The site on ribosomal protein uL14 from Thermus thermophilus posed a problem of mixed chemistry. Its strands exposed valine and isoleucine side chains right beside arginine, lysine and aspartate, with loop asparagines at the edge. A binder had to cover the greasy surface without stripping those polar groups of water and leaving them unpartnered.

Target sequence: MIQPQTYLEVADNTGARKIMCIRVLKGSNAKYATVGDVIVASVKEAIPRGAVKEGDVVKAVVVRTKKEVKRPDGSAIRFDDNAAVIINNQLEPRGTRVFGPVARELREKGFMKIVSLAPEVL

Starting minibinder, 63 residues in three helices: MSLQEQLEAAMDELLNHMIDRGSSTKEERDLYFAAENYLNSGRETDEGLRRYIREFEEALARQ

Structure prediction before any mutation:
């Protein structure tokens, strides 16, 4: 479950490796974010000379969660990590690559570029 | 619009500038984190909210 203080892996090639959720951008009464939701995060770990630096404030979309995601057909999916892709204000990925699978829900929520860059959509 | 909503709107505006630039200053980051912590504290006062709103307005004026 993604909420303030939750750490996420960064599933893109922006140079950020770990981010920490600061705020869920799903209305002021939202308690947590799930796949396809946008968060504000602080960069906690980044490679040297990357486009994104430690301490930066970023927007990111959640692409994987450890918490189970239930689907309308009664099935469910979960991932081995919590992961996000860093985005701009137009909700487009800042990087050019997406690493690992992304949840199918991103397509429904309009993150088509991220879906197209992902090696696998689950 | 309530004082809390005014502060949140100012925070959103500063955030959008930071994201559009792809960078932020330490002052901008520190202000944003302090305001977020303040809003989560449960100890907000009208005076405190007005102080943060003024700080954000000053930060936005430097954009």
């Amino acid at each position: 479950m993604i909420q303030p203080q939750t750490y996420l892996e960064v599933a893109d090639n922006t140079g950020a490796r770990k981010i920490m959720c600061i705020r869920v951008l799903k209305g002021s009464n939202a308690k947590y974010a799930t796949v396809g939701d946008v968060i504000v995060a602080s960069v906690k770990e980044a490679i040297p000379r990357g486009a994104v630096k430690e301490g930066d404030v970023v927007k990111a979309v959640v692409v994987r969660t450890k918490k189970e995601v239930k689907r309308p057909d009664g099935s469910a999916i979960r991932f081995d990590d919590n992961a996000a892709v860093i985005i701009n204000n137009q909700l487009e990925p800042r990087g050019t690559r997406v690493f690992g699978p992304v949840a199918r829900e991103l397509r429904e929520k309009g993150f088509m570029k991220i879906v197209s860059l992902a090696p696998e959509v689950l | 619009m309530s004082l809390q909503e005014q502060l949140e709107a100012a925070m959103d505006e500063l955030l959008n500038h930071m994201i559009d630039r792809g960078s932020s200053t330490k002052e901008e980051r520190d202000l944003y984190f302090a305001a977020e912590n303040y809003l989560n504290s449960g100890r907000e006062t009208d005076e405190g909210l007005r102080r943060y709103i003024r700080e954000f307005e000053e930060a936005l004026a430097r954009q």

However believable they look, all structures and binding outcomes here were computed, and none was measured.

## Variant 1: position 4

The swap p.Gln4Arg replaced a glutamine in binder helix 1 that had no lasting contact with the target. The variant ranked worse than the starting design and was dropped. It could not be placed on the target with confidence, so no contact explained the loss.

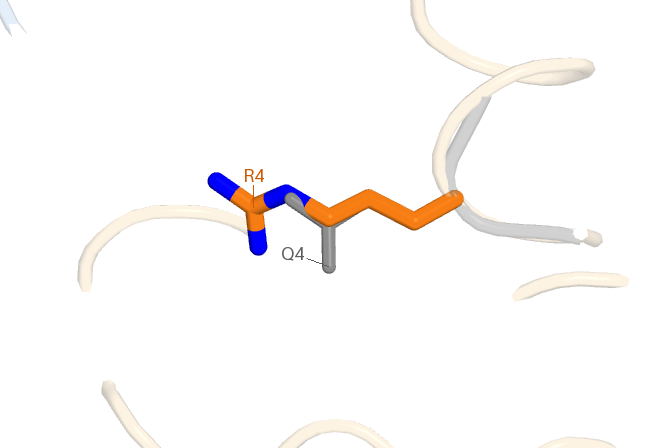
The p.Gln4Arg swap, old binder overlaid on the new pose, with the old side chain gray, the new one orange and no target residues (blue in other close-ups) near enough to draw. Here and below, any dashes link polar atoms that lie close in one sampled model; the text follows the consensus of the predictions, so the two can differ.

## Variant 2: position 30

In helix 2, p.Asp30Arg reversed the charge of another residue without a steady partner. The ranking hardly moved, and the starting design stayed. The arginine found no partner either, although binder Phe33 slipped off target Ile22.

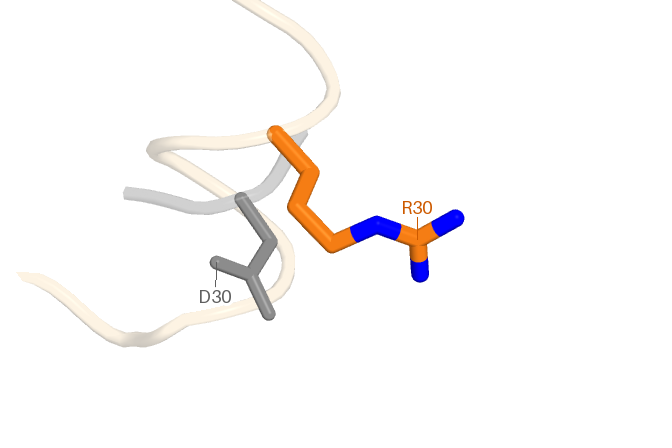
The p.Asp30Arg swap, with no target residue in range.

## Variant 3: positions 29 and 36

The pair p.Arg29Phe + p.Glu36Gln altered the contact face of helix 2. Binder Arg29 had hydrogen-bonded to the backbone of target Gly55 and rested on Val57, while binder Glu36 lay against target Arg23. This variant ranked about level with the start and was not kept. The pose shifted, putting the phenylalanine on target Met20, Ser42 and Lys44 and the glutamine on target Pro4 and Gln5. Helix 1 lost contacts with target Lys59, so gains and losses may have cancelled.

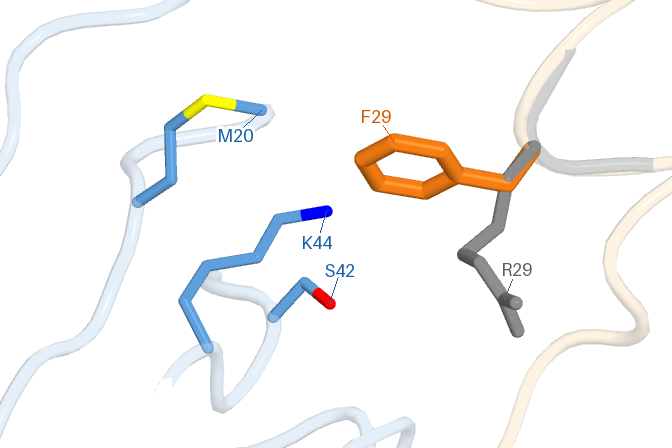
The p.Arg29Phe swap near target Met20, Ser42 and Lys44, old binder overlaid on the new pose.

## Variant 4: position 15

With p.Leu15Ala, helix 1 gave up a leucine that had sat against target Val40 and Lys59. The result ranked far better and became the best design so far. The alanine made no stable contact, but binder Met18 now reached target Val57, and binder Tyr32 lost its hydrogen bond to target Arg23. Perhaps the helix settled differently in this background, though the contacts hardly explained so large a gain.

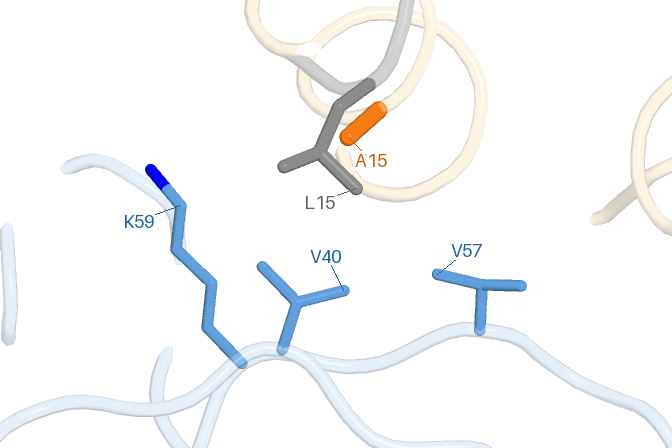
The p.Leu15Ala swap facing target Val40, Val57 and Lys59.

## Variant 5: position 63

At the binder's C-terminus, p.Gln63Asn shortened a side chain that did not engage the target. It ranked about the same and was left behind. The asparagine was equally unengaged, as one would expect of a conservative swap outside the interface.

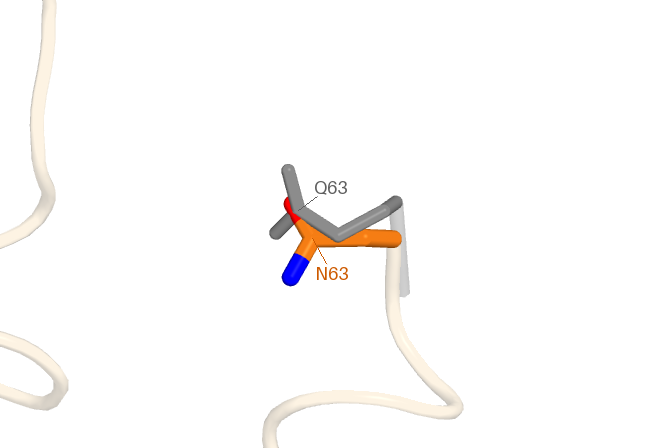
The p.Gln63Asn swap, with no target residue close enough to show.

## Variant 6: positions 24 and 34

Next came p.Ser24Gln + p.Ala34Ser. Ser24, in a binder loop, had only grazed target Gly55 and Val57, and Ala34 in helix 2 had no steady contact. The pair ranked worse and was discarded. Yet the glutamine lay along target Asp56 and Val57 and hydrogen-bonded to the Val57 backbone, while the new serine found no partner. Serine's weaker helix preference may have outweighed those contacts, but the swaps were not separated.

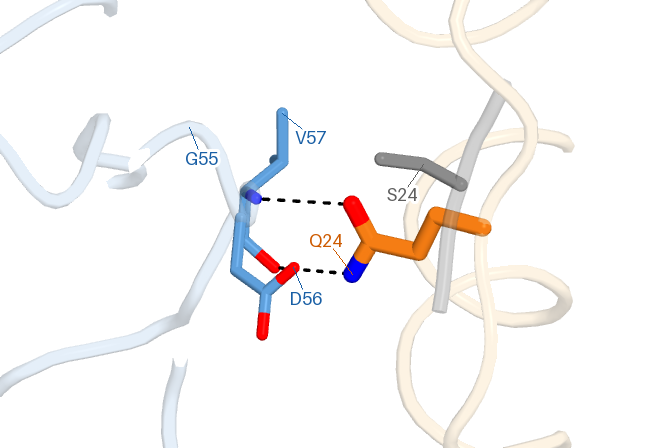
The p.Ser24Gln swap beside target Gly55, Asp56 and Val57.

## Variant 7: positions 24 and 36

In p.Ser24Gln + p.Glu36Ala, the same loop swap accompanied removal of a glutamate that by then touched target Ile22 and formed a salt bridge with Arg23. This combination ranked far better, and both swaps were carried forward. The glutamine repeated its backbone hydrogen bond, and the alanine rested on target Arg23. Binder Arg29 gained a salt bridge to target Asp56, while binder Tyr32 bonded to target Arg23 again and reached Val57. The contrast with variant 6 suggested that a small, helix-friendly residue at 36 let its neighbours fit better, although position 34 also differed.

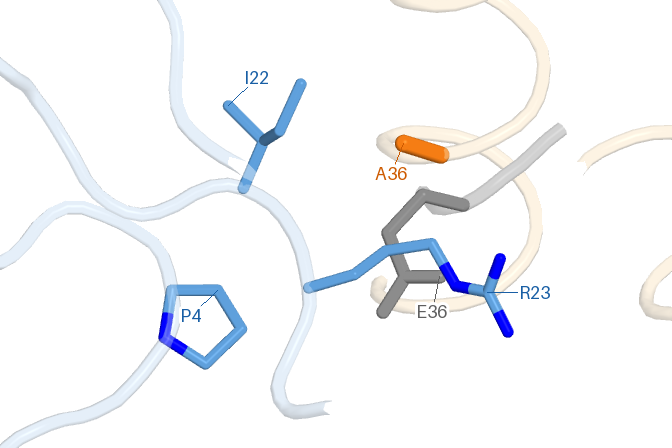
The p.Glu36Ala swap with target Pro4, Ile22 and Arg23.

## Variant 8: positions 33 and 51

The swaps p.Phe33Ile + p.Arg51Lys changed a helix 2 ring lying on target Met20 and Ile22, and a helix 3 arginine outside the interface. Ranking better, this became the best design so far. The isoleucine met target Val57, the lysine stayed unengaged, and binder Ile19 traded target Val58 for Asn88. A closer aliphatic fit seemed the likelier cause, though neither swap was tested alone.

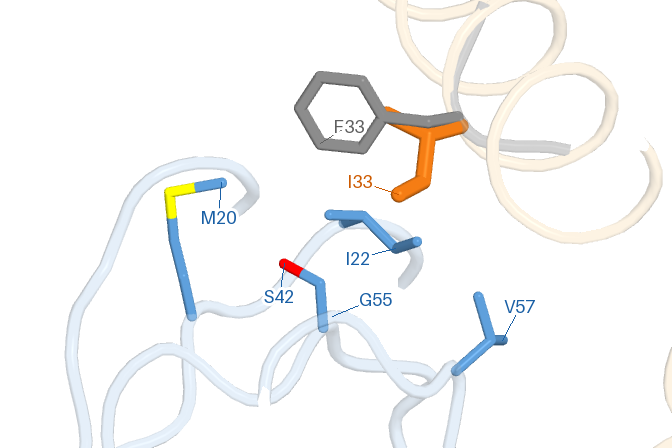
The p.Phe33Ile swap among target Met20, Ile22, Ser42, Gly55 and Val57.

## Variant 9: positions 24 and 40

Two binder amides were replaced in p.Gln24Arg + p.Asn40Phe. The loop glutamine had held the backbone of target Val57, and the helix 2 asparagine had touched target Pro4 and bonded to the Ile22 backbone. The variant ranked far worse and was rejected. The arginine kept no steady contact, while the phenylalanine lay among target Gln3, Pro4, Lys31 and Tyr32, with a backbone hydrogen bond to Lys31. That new patch apparently could not repay the loss of both amide anchors.

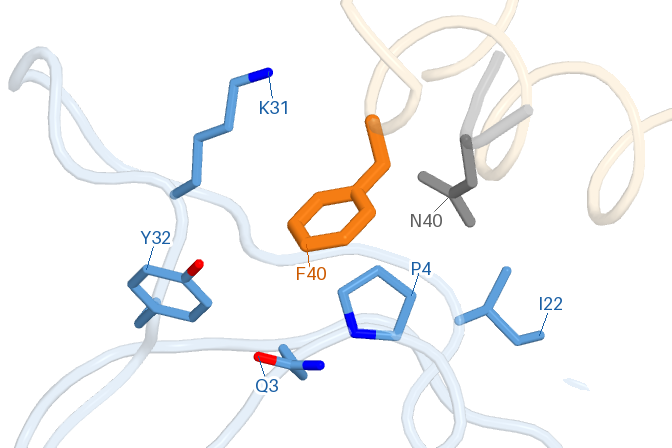
The p.Asn40Phe swap with target Gln3, Pro4, Ile22, Lys31 and Tyr32.

## Variant 10: positions 34 and 36

Of the helix 2 alanines changed by p.Ala34Gly + p.Ala36Gln, only the second had touched the target, at Arg23. The design ranked worse, so both alanines stayed. The glutamine contacted target Ile22 and hydrogen-bonded to Arg23, but binder Arg29 lost its salt bridge to target Asp56. Extra bulk may have disturbed the fit, or glycine may have loosened the helix.

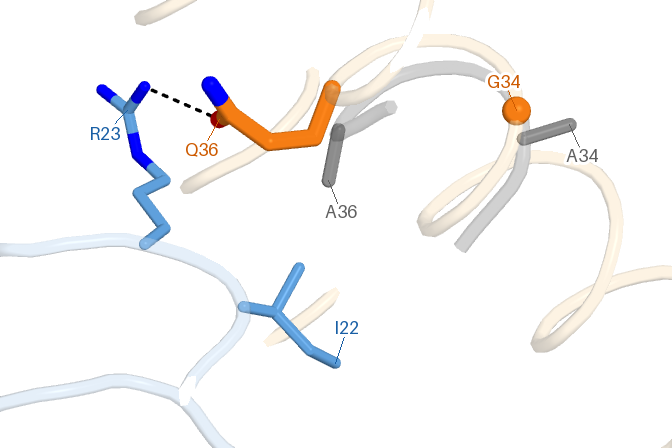
The p.Ala34Gly + p.Ala36Gln swaps with target Ile22 and Arg23.

## Variant 11: positions 29 and 34

In p.Arg29Lys + p.Ala34Glu, the outgoing arginine had spanned target Gly55, Asp56 and Val57, and the alanine had no partner. The ranking was essentially unchanged, and neither swap was adopted. The lysine retained only the salt bridge to target Asp56, and the glutamate made no steady contact. Positive charge therefore seemed to supply much of what the arginine offered here.

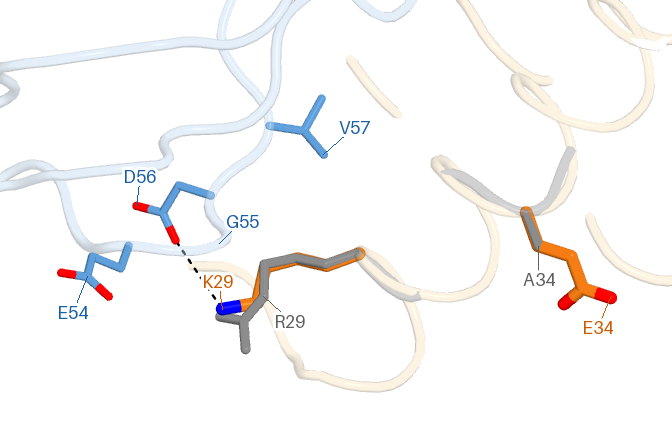
The p.Arg29Lys + p.Ala34Glu swaps with target Glu54, Gly55, Asp56 and Val57.

## Variant 12: positions 19 and 36

The pair p.Ile19Tyr + p.Ala36Lys enlarged a helix 1 residue nestled against target Lys59, Asn88 and Asn89, and the alanine beside target Arg23. It ranked far worse and went no further. No reliable pose emerged, so any explanation was conjecture: tyrosine may have been too bulky, and lysine may have been repelled by the target arginine.

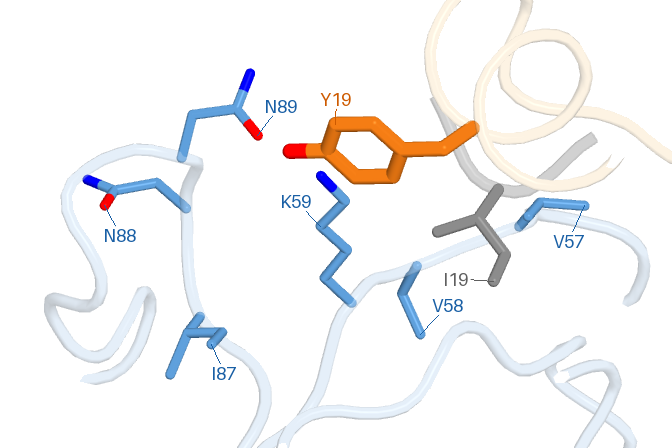
The p.Ile19Tyr swap near target Val57 to Lys59 and Ile87 to Asn89, old binder overlaid on the new pose.

## Variant 13: positions 19 and 20

With p.Ile19Asn + p.Asp20Lys, the same isoleucine changed together with its neighbour, which had hydrogen-bonded to target Asn89. This ranked worse than the best design so far, which stood. The new asparagine bonded to target Asn89 but lacked the contacts with Lys59 and Asn88, and the lysine merely brushed Asn89. Binder Met18 and Arg29 also left target Val57, and the salt bridge to Asp56 broke. A polar bond probably could not replace the lost packing, though the charge reversal may have contributed.

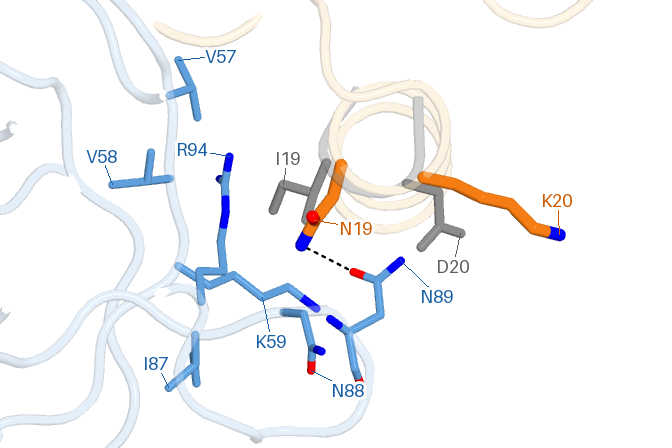
The p.Ile19Asn + p.Asp20Lys swaps with target residues including Lys59, Asn88, Asn89 and Arg94.

## Variant 14: positions 29 and 32

The swaps p.Arg29His + p.Tyr32Val replaced the arginine paired with target Asp56 and a helix 2 tyrosine that had covered target Ile22, Val40 and Val57 while bonding to Arg23. The variant ranked far worse and was set aside. The histidine only skimmed target Met20 and Ile22, as the valine did Ile22 and Arg23. The binder shifted, and its Asn16 let go of target Lys59 and Asn89. Losing ring and charge together seemed to remove what had held it in register.

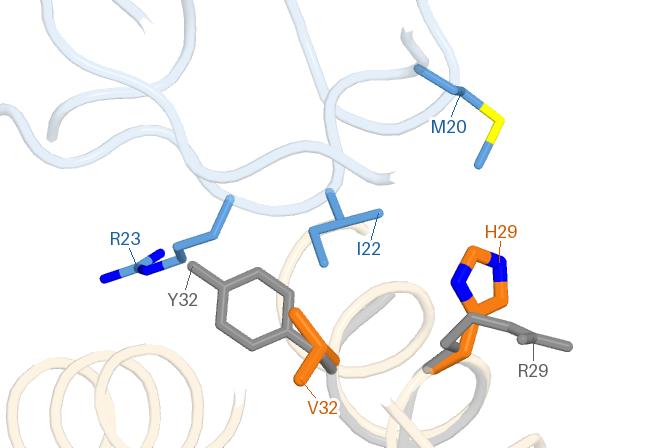
The p.Arg29His + p.Tyr32Val swaps near target Met20, Ile22 and Arg23, old binder overlaid on the new pose.

## Variant 15: positions 15 and 43

In p.Ala15Leu + p.Arg43Asn, the original helix 1 leucine returned alongside a loop swap; neither outgoing residue had a steady contact. The pair ranked slightly better and was kept. The leucine covered target Val40, Val57 and Lys59, binder Met18 left target Val57, and the asparagine made no stable contact. Since removing this leucine had helped greatly in variant 4, its value may have depended on the intervening swaps, or the loop swap may have supplied the gain.

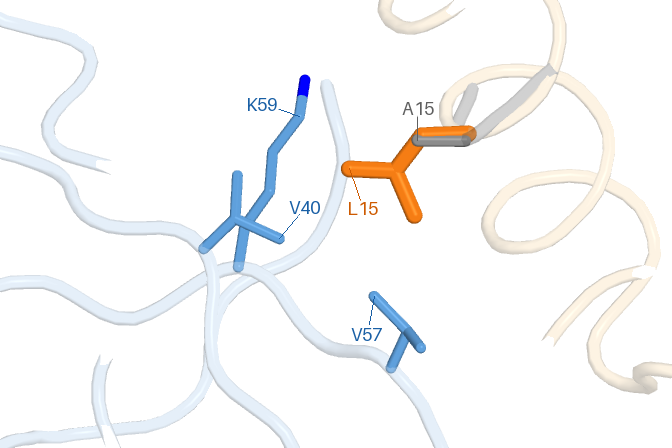
The p.Ala15Leu swap facing target Val40, Val57 and Lys59.

## What the predictions favored

Variant 15 was the best design overall and ranked far better than the start, with a confidently predicted interface. It carried p.Ser24Gln + p.Phe33Ile + p.Glu36Ala + p.Arg43Asn + p.Arg51Lys.

Final sequence: MSLQEQLEAAMDELLNHMIDRGSQTKEERDLYIAAANYLNSGNETDEGLRKYIREFEEALARQ

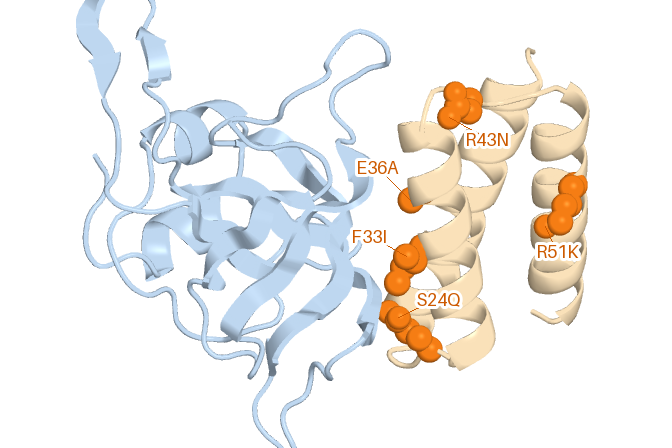
The final complex, with the target pale blue, the binder pale orange and side chains differing from the start as orange spheres.

The predictions favored a nonpolar cover for target Ile22, Val40 and Val57, supplied by an aromatic binder Tyr32 and an aliphatic Ile33, with a medium-sized hydrophobe at binder position 19 beside target Lys59. Binder position 15 accepted alanine or leucine depending on context, and position 36 fared best with a small residue against target Arg23.

Around that centre, they favored matched polar partners: amides at binder positions 24 and 40 for the target backbone, and a positive charge at 29 for target Asp56. Binder Asp12 paired with target Arg23, and binder Asn16 and Asp20 bonded to target Asn89, though none of these was tested alone.

The changes to avoid, mostly inferred from paired swaps, were a bulky or polar residue at binder position 19, shrinking the ring at 32, replacing the amides at 24 and 40, lengthening the alanine at 36, and placing helix-weakening serine or glycine at 34.